Researcher: The target is a WhiB family transcriptional regulator from Streptomyces: MPHLSTQLAALLTLHRHPQWPHRACVRTDAVGEPLLTSQGVRITTELFYATDAKQQRAASKVCTTSCPLVDACRDYALGGDGWWESEGVWGGLTAKERESIRRAQTKRRSRQARQPRPVAVLNWQPTDKQRELVRALARKNDLRAAAESLGSTYASVRWMHARMCRNLGFFPDELTIGQFVAAATNRMADTKKPARRRMADAA

The starting antibody Fv, numbered sequentially along each chain, is: VH: DVKLQESGGGLVQPGGSLKLSCAASGFTFFSYWMSWVRQTPEKRLEWVAYISPLGLFIYYPDTVKGRFTISRDNAKNTLYLQMNSLKEDTAMYYCAREDSLYSYGAIMLVWGAGTTVTVSS VL: DIQMTQSPSSLSASLGGKVTITCKASQDINKYLAWYQHKPGKGPRLLIHYASILLPGIPSRFSGSGSGRDYSFSISNLEPEDIATYYCLQYDYTYTFGGGTKLEIK

Predicted starting complex, target first:
Amino acid sequence: MPHLSTQLAALLTLHRHPQWPHRACVRTDAVGEPLLTSQGVRITTELFYATDAKQQRAASKVCTTSCPLVDACRDYALGGDGWWESEGVWGGLTAKERESIRRAQTKRRSRQARQPRPVAVLNWQPTDKQRELVRALARKNDLRAAAESLGSTYASVRWMHARMCRNLGFFPDELTIGQFVAAATNRMADTKKPARRRMADAA
Amino acid sequence: DVKLQESGGGLVQPGGSLKLSCAASGFTFFSYWMSWVRQTPEKRLEWVAYISPLGLFIYYPDTVKGRFTISRDNAKNTLYLQMNSLKEDTAMYYCAREDSLYSYGAIMLVWGAGTTVTVSS
Amino acid sequence: DIQMTQSPSSLSASLGGKVTITCKASQDINKYLAWYQHKPGKGPRLLIHYASILLPGIPSRFSGSGSGRDYSFSISNLEPEDIATYYCLQYDYTYTFGGGTKLEIK
Repeated sequence: MPHLSTQLAALLTLHRHPQWPHRACVRTDAVGEPLLTSQGVRITTELFYATDAKQQRAASKVCTTSCPLVDACRDYALGGDGWWESEGVWGGLTAKERESIRRAQTKRRSRQARQPRPVAVLNWQPTDKQRELVRALARKNDLRAAAESLGSTYASVRWMHARMCRNLGFFPDELTIGQFVAAATNRMADTKKPARRRMADAA
Repeated sequence: DVKLQESGGGLVQPGGSLKLSCAASGFTFFSYWMSWVRQTPEKRLEWVAYISPLGLFIYYPDTVKGRFTISRDNAKNTLYLQMNSLKEDTAMYYCAREDSLYSYGAIMLVWGAGTTVTVSS
Repeated sequence: DIQMTQSPSSLSASLGGKVTITCKASQDINKYLAWYQHKPGKGPRLLIHYASILLPGIPSRFSGSGSGRDYSFSISNLEPEDIATYYCLQYDYTYTFGGGTKLEIK
């Protein structure tokens, strides 16, 4: 059962984020007035709790295009199976979108109860993009910064990183970025040979 | 060469304890899920446990849960099986490295030659 | 727990002949079924995974098929080196072996 201590820890993590003072939903101009969207809509707290779809899209766009905390806010609001943040636009997602994501996650977890463990893939041949991601993470030690350096979206890089973790034998949240880089680098040294079915070490 | 070598088997009385070891070489041990499997005197193969690369996820069948403990020391490239409260546990014990082949699921691919445990009153 | 019923428990066949071994799972295992060969003094040797896929280096006279709960394994053109005990394994999350089939050549 989710507990208030879990919510409090997640909320404190969000509020202690180094970029918390710079969140796009509270920014003002030099005279203290709310900034405007490209369509002239005032960026205020009311916008982020609007119930009509047009205003919700405007709020979401502010989060996704302008907020340095978009992922942290989204992750917070998706926590607790939705019981602690059931309203408003958080991390670029409406309440309905968050509910849809939770339903999909619940279905995926039900299927995962019958899914194989993330066991190292013997014949995995990393792509050039995967190799580039490892190098970028070795320099940046951060997924978002690596995505920016590669000219890729954060979502694409998160998906690629998660898939690579599974191919290395790990659930995505088991490794620090440094551990991921070390494991991936070690594995890529072993896979310099051409792509093919390979049972050499086992056969 | 990829190798697994079990050791620590022997004769033990019912109710006793024994700790098996599996030495791994020729591969990056900390990247692999590892298993223990036993073959009974009746020639049945029975899965005993598996453990994740970092030791965070551990699974047992009901027949040994609470009596057996799988563990690993990644600095020593060694897998362990602590067996307590021994009873109908006479078997040849194998360690195995698990692999995924073309993402068709986890399977025990690399095996040791085994070590014998005899529980005799 | 998923249970595996392997048949027969033993069989004899002539060199050059063909044998078939079956395994039935207590529930749908979605082709997560493997076949192992086991000879004394050695660890088990994986022959087939995902019901029908041979490992590299395994002769094509070994074959597997099946889906759902029902699976088959066959050896054609039997050779003396095929004397062994054969096991199916379901690996849909946890592991369950079949009871084994001891193959003898008459």

Modeller: All structures and outcomes here come from computation, not experiment.

Researcher: Heavy-chain Pro53, in CDR-H2, rests against target Phe170. With Pro53 to Gln, is predicted binding stronger or weaker?

Modeller: Much weaker. The variant finds no reliable placement, so contacts cannot explain why. The starting design remains the parent.

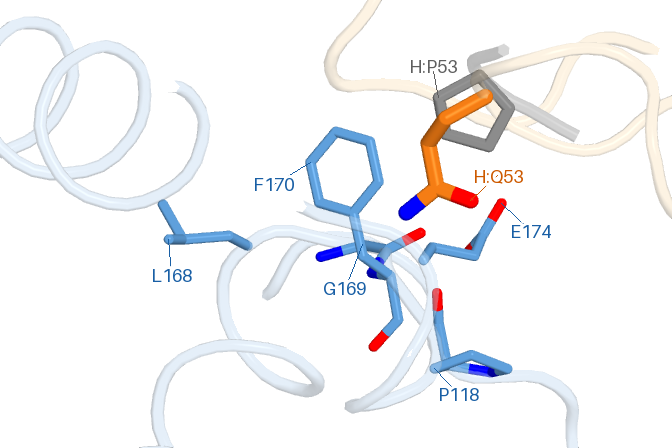
Heavy-chain Pro53 to Gln, overlaid near target Phe170, with old side chains gray, new ones orange and target residues blue. Dashes in these pictures mark polar contacts in a single prediction; the discussion ignores those that don't recur across predictions.

Researcher: Heavy-chain Tyr50 hydrogen-bonds to target Arg117, while heavy-chain Gly105 has no steady partner. Which way do Tyr50 to Trp and Gly105 to Pro push predicted binding?

Modeller: Sharply downward, with no dependable pose. Tryptophan lacks the hydroxyl and proline restricts the loop; either could be responsible.

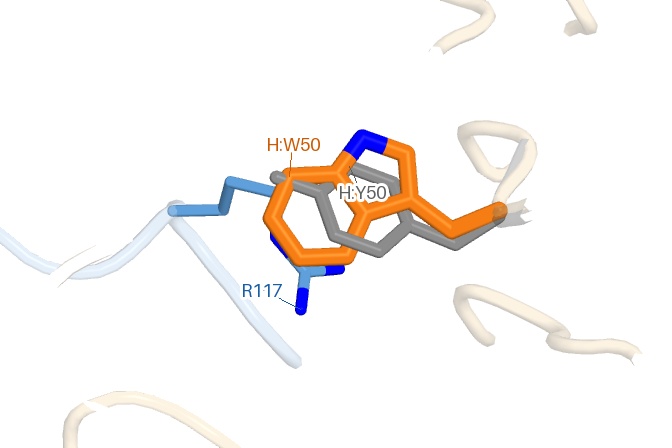
Heavy-chain Tyr50 to Trp, overlaid near target Arg117.

Researcher: Heavy-chain Leu54 lies against target Phe170. Would Leu54 to Glu be expected to bind less well than the parent?

Modeller: Yes, far less well, and its placement is uncertain. A carboxylate probably suits neither that ring nor the nearby target Glu174.

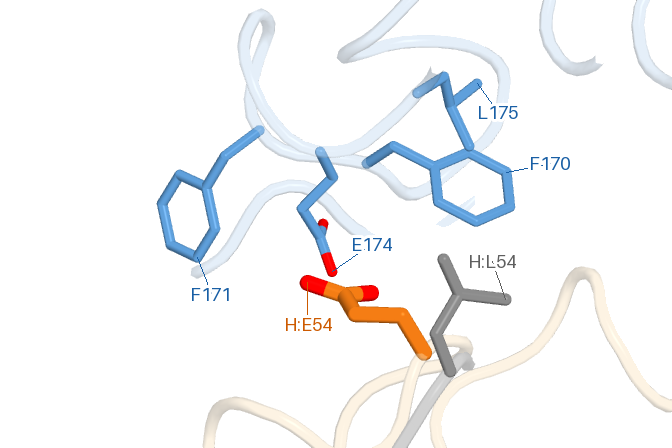
Heavy-chain Leu54 to Glu, overlaid near target Phe170 and Glu174.

Researcher: Heavy-chain Leu56 contacts target Glu174; heavy-chain Tyr104 has no regular contact. Do Leu56 to Lys and Tyr104 to Glu make a better or worse predicted binder?

Modeller: A better one, which becomes the parent. Lys56 only grazes Glu174, though their opposite charges may help, and Glu104 stays unengaged. The pose shifts, bringing heavy-chain Phe30 against target Ala183 and heavy-chain Leu109 against target Leu122, while links to target Asn123 and a hydrogen bond to Asn186 disappear. Neither change can be credited alone.

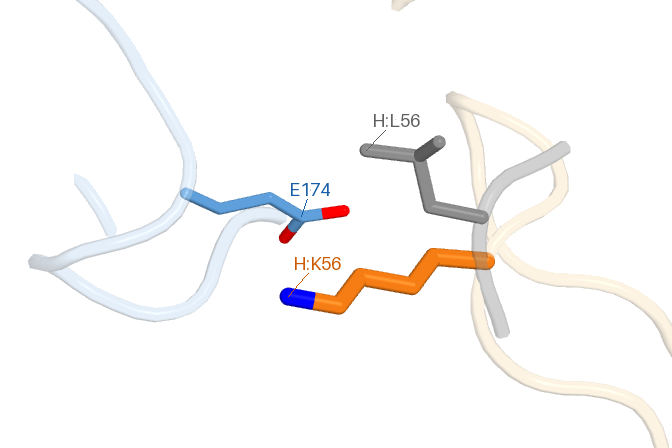
Heavy-chain Leu56 to Lys beside target Glu174.

Researcher: Heavy-chain Trp33 covers target Arg117 to Val119 and bonds to the backbone of Pro118 and Gly169. Heavy-chain Pro53 and Asp99 meet target Phe170 and Leu122, respectively. With Trp33 to Tyr, Pro53 to Leu and Asp99 to Glu, is modelled binding stronger or weaker?

Modeller: Far weaker, without a credible pose. Losing the indole's hydrogen bonding is one possible cause.

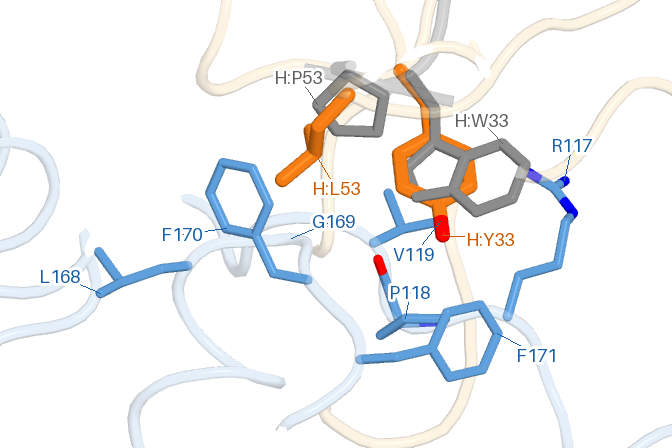
Heavy-chain Trp33 to Tyr and Pro53 to Leu, overlaid near target Pro118 and Phe170.

Researcher: Heavy-chain Thr28 touches target Asn186, and heavy-chain Ser31 touches target Phe170. Heavy-chain Ser100 pairs backbones with target Ala120 and Leu122. Where do Thr28 to Arg, Ser31 to Val and Ser100 to Ile send predicted binding?

Modeller: Steeply down, and no placement is convincing. All three add bulk, and isoleucine might crowd that backbone pairing.

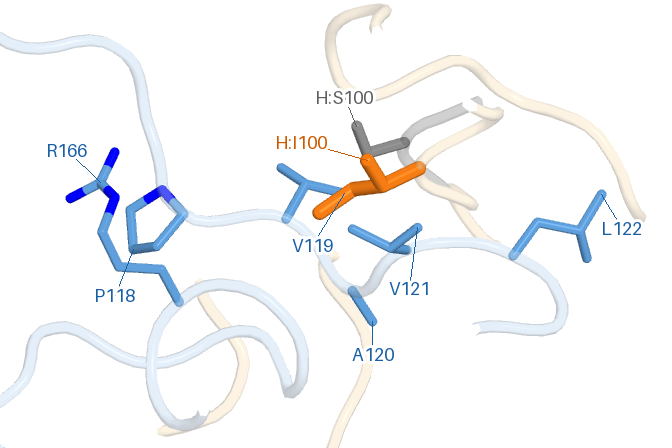
Heavy-chain Ser100 to Ile, overlaid near target Val119 through Leu122.

Researcher: Heavy-chain Ala106, in CDR-H3, sits against target Val119. Would Ala106 to Gly bind less well in the model?

Modeller: No, better, so it joins the parent. Gly106 just brushes target Arg117 and Val119. In the shifted pose, light-chain Tyr93 reaches Arg117 and heavy-chain Thr28 regains its bond to target Asn186, although the Ala183 contact goes. Removing the methyl may let the loop settle more comfortably.

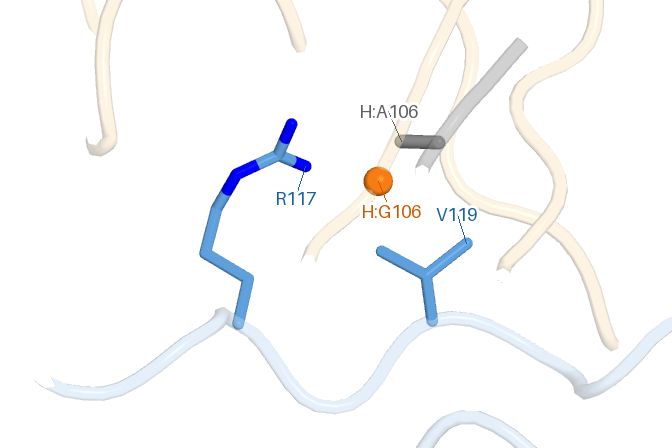
Heavy-chain Ala106 to Gly beside target Arg117 and Val119.

Researcher: Heavy-chain Leu54 now touches target Phe170 and Glu174, heavy-chain Ser100 holds the Val119 to Leu122 stretch, and light-chain Tyr95 bonds to target Arg117. Do Leu54 to Pro, Ser100 to Ala and Tyr95 to Met give a better or worse predicted binder?

Modeller: A much worse one. Pro54 and Met95 lose their partners, and Ala100 ends up skimming target His15. Disturbing three anchors together apparently displaces the antibody.

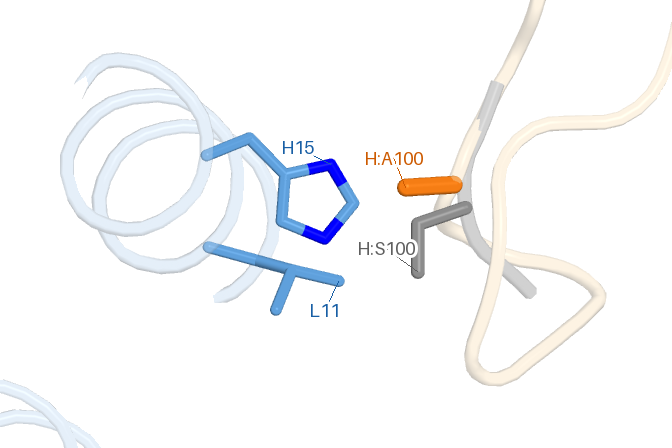
Heavy-chain Ser100 to Ala near target Leu11 and His15, with the parent overlaid on the new pose.

Researcher: Heavy-chain Asp99 leans on target Leu122. Is Asp99 to Val predicted to be stronger or weaker?

Modeller: Much weaker. Val99 still meets Leu122, but the pose moves and heavy-chain Leu109 loses it. That hardly explains so large a drop; perhaps aspartate helps shape CDR-H3.

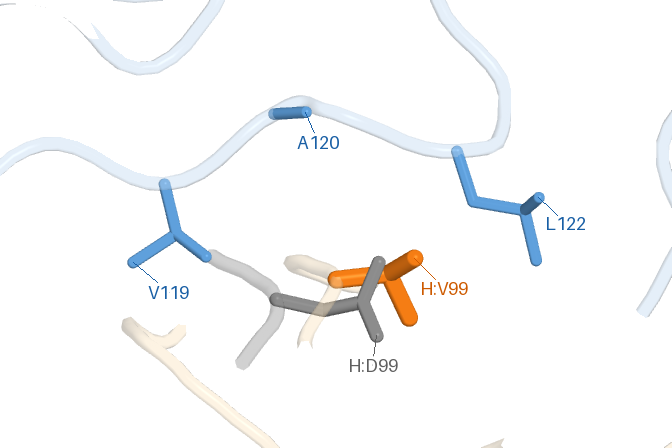
Heavy-chain Asp99 to Val beside target Leu122.

Researcher: Heavy-chain Trp33 also reaches target Phe171 now. Heavy-chain Phe57 contacts target Phe171 and Glu174, and heavy-chain Leu109 contacts target Leu122. Which way do Trp33 to Tyr, Phe57 to Tyr and Leu109 to Phe move modelled binding?

Modeller: Downward. Tyr57 and Phe109 keep their partners, but Tyr33 loses Phe171 and both backbone bonds, the likeliest cause. The shifted pose also undoes the gains at heavy-chain Thr28 and light-chain Tyr93.

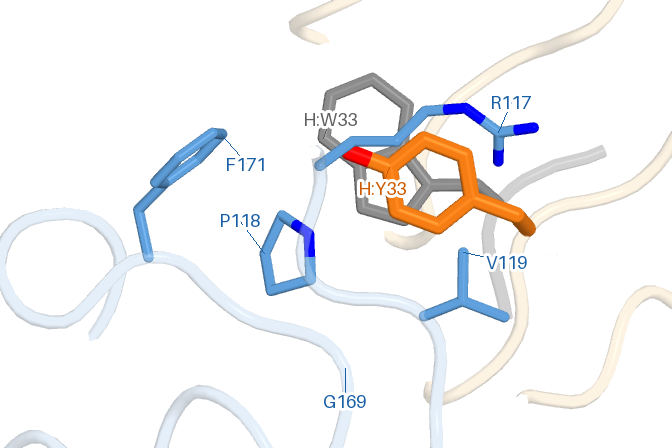
Heavy-chain Trp33 to Tyr beside target Pro118, Gly169 and Phe171.

Researcher: Heavy-chain Ser52 grazes target Glu174, heavy-chain Gly106 grazes target Arg117 and Val119, and heavy-chain Leu109 meets target Leu122. Would Ser52 to Ile, Gly106 to Ser and Leu109 to Thr be expected to bind less well?

Modeller: Yes, far less well, with no trustworthy pose. The small positions may lack room, or threonine may suit Leu122 poorly.

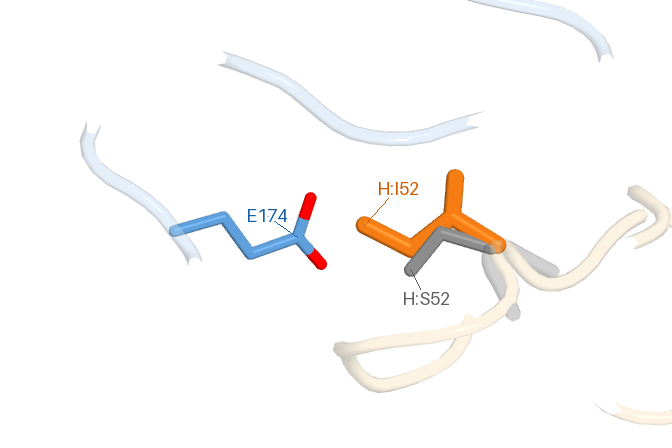
Heavy-chain Ser52 to Ile, overlaid near target Glu174.

Researcher: Heavy-chain Tyr32 lies on target Ala120, while heavy-chain Tyr50 and light-chain Tyr95 both hydrogen-bond to target Arg117. Do Tyr32 to Leu, Tyr50 to Ile and Tyr95 to Asn yield a better or worse predicted binder?

Modeller: A worse one. Leu32 scarcely reaches Ala120, and both bonds to Arg117 vanish, though Ile50 still touches it. As the pose shifts, heavy-chain Tyr59 meets Arg117 and heavy-chain Tyr102 regains target Asn123, apparently without making up the loss.

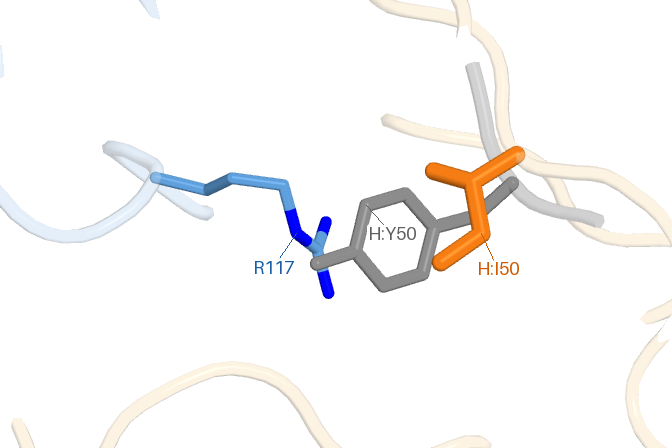
Heavy-chain Tyr50 to Ile beside target Arg117, with the parent overlaid on the new pose.

Researcher: Heavy-chain Ser31 skims target Ala120 and Leu168 to Phe170, heavy-chain Leu54 contacts target Phe170 and Glu174, and heavy-chain Gly105 brushes target Arg117. With Ser31 to Tyr, Leu54 to Ser and Gly105 to Glu, is predicted binding stronger or weaker?

Modeller: Far weaker, and the pose is unreliable. Losing nonpolar cover over Phe170 would fit the other position 54 variants, but crowding is also possible.

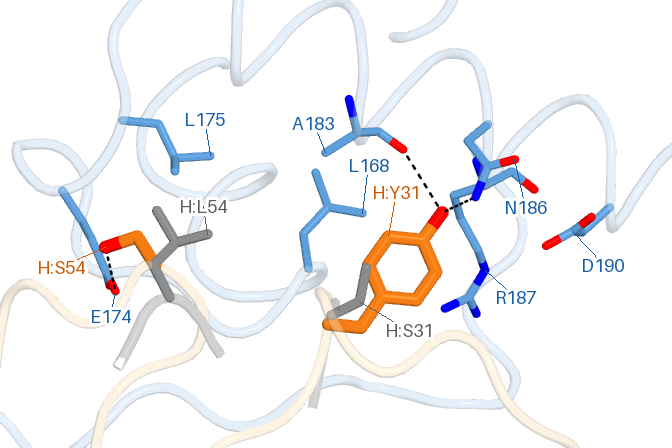
Heavy-chain Ser31 to Tyr and Leu54 to Ser, with target Leu168, Glu174 and Asn186.

Researcher: Heavy-chain Pro53 meets target Phe170, heavy-chain Phe57 meets target Phe171 and Glu174, and heavy-chain Glu104 has no steady partner. Where do Pro53 to Leu, Phe57 to Tyr and Glu104 to Tyr push computed binding?

Modeller: Far downward, with no settled placement. Both Leu53 variants fare this way, but neither isolates that change.

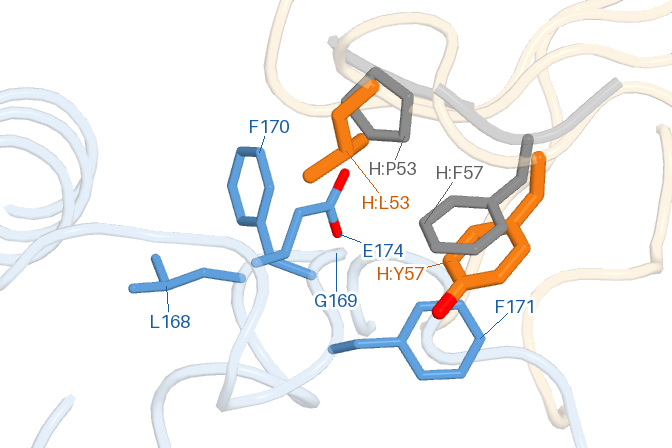
Heavy-chain Pro53 to Leu and Phe57 to Tyr, overlaid near target Phe170 and Phe171.

Researcher: Heavy-chain Pro53 still rests on target Phe170. On this parent, would Pro53 to Gln be predicted to bind less well?

Modeller: No, about as well, so the parent stays. Gln53 keeps Phe170 and bonds to the backbone of target Leu168 and Gly169, while heavy-chain Lys56 bonds to target Glu174's backbone. Losing the heavy-chain Thr28 bond and heavy-chain Leu54's contact with Glu174 may offset this. The same change hurts the starting design badly, so context evidently matters.

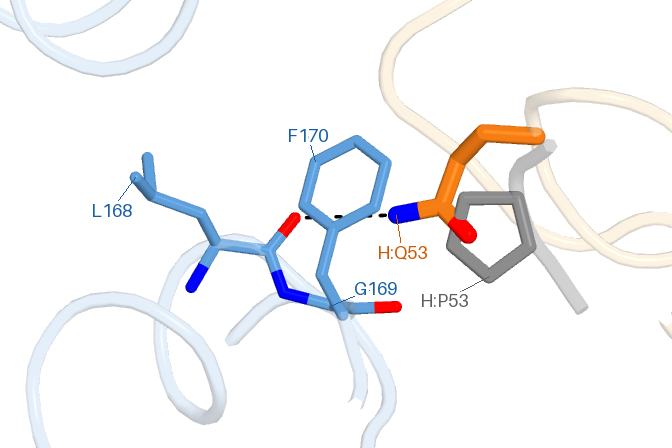
Heavy-chain Pro53 to Gln beside target Leu168, Gly169 and Phe170.

Researcher: Heavy-chain Trp33 bonds to target Pro118 and Gly169, heavy-chain Tyr50 to target Arg117, and heavy-chain Ser100 to target Ala120 and Leu122. Do Trp33 to Phe, Tyr50 to Trp and Ser100 to Gly make a better or worse modelled binder?

Modeller: A far worse one, lacking a believable pose. The indole NH and tyrosine hydroxyl both go, and glycine may loosen the backbone pairing.

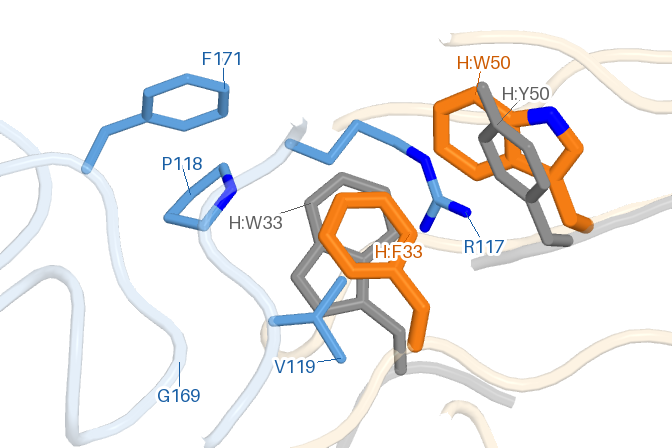
Heavy-chain Trp33 to Phe and Tyr50 to Trp, overlaid near target Arg117 and Pro118.

Researcher: Heavy-chain Pro53 touches target Phe170, whereas heavy-chain Tyr102 and Ile107 have no lasting contacts. With Pro53 to Gln, Tyr102 to Glu and Ile107 to Leu, is predicted binding stronger or weaker?

Modeller: Stronger, and all three are kept. Gln53 and heavy-chain Lys56 make the same backbone bonds as before, with the same losses. The pose shifts, heavy-chain Ser103 bonds to target Asn167, and heavy-chain Leu109 leaves target Leu122. Since Gln53 alone is neutral, Glu102, Leu107 or both probably contribute indirectly; neither steadily touches the target.

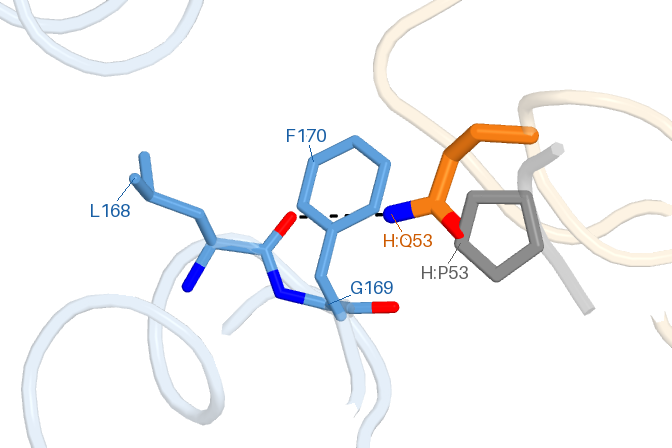
Heavy-chain Pro53 to Gln beside target Leu168, Gly169 and Phe170.

Researcher: Which design is best overall?

Modeller: That one, with a confidently modelled interface and far better predicted binding than the start. It carries heavy-chain Pro53 to Gln, Leu56 to Lys, Tyr102 to Glu, Tyr104 to Glu, Ala106 to Gly and Ile107 to Leu: VH: DVKLQESGGGLVQPGGSLKLSCAASGFTFFSYWMSWVRQTPEKRLEWVAYISQLGKFIYYPDTVKGRFTISRDNAKNTLYLQMNSLKEDTAMYYCAREDSLESEGGLMLVWGAGTTVTVSS VL: DIQMTQSPSSLSASLGGKVTITCKASQDINKYLAWYQHKPGKGPRLLIHYASILLPGIPSRFSGSGSGRDYSFSISNLEPEDIATYYCLQYDYTYTFGGGTKLEIK

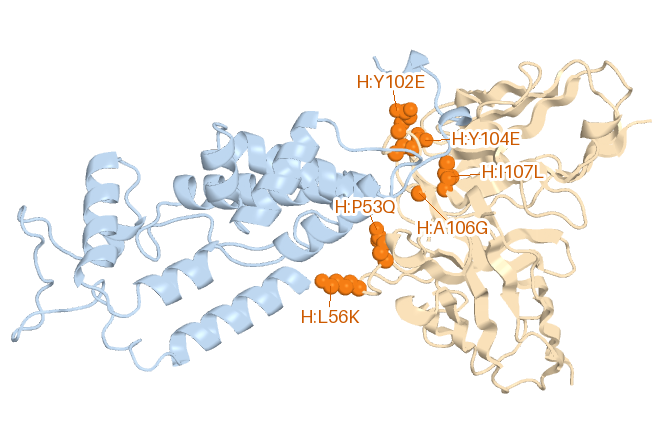
The final complex, with the target pale blue, the binder pale orange and changed side chains as orange spheres.

Researcher: What does this target want from a binder?

Modeller: The predictions favor gripping two target loops. In the first, Arg117 takes a salt bridge from heavy-chain Glu98 and hydrogen bonds from heavy-chain Tyr50 and light-chain Tyr95, while Ala120 and Leu122 pair backbones with heavy-chain Ser100. Heavy-chain Trp33 bridges to the second, where target Phe170 and Phe171 suit nonpolar heavy-chain Leu54 and Phe57. Heavy-chain Gln53 and Lys56 can add backbone bonds there, and glycine is preferred at heavy-chain 106.

They disfavor an acid at heavy-chain 54 and valine at heavy-chain 99. Replacing Trp33, Ser100 or the tyrosines around Arg117 also looks risky, though that evidence comes only from combined changes.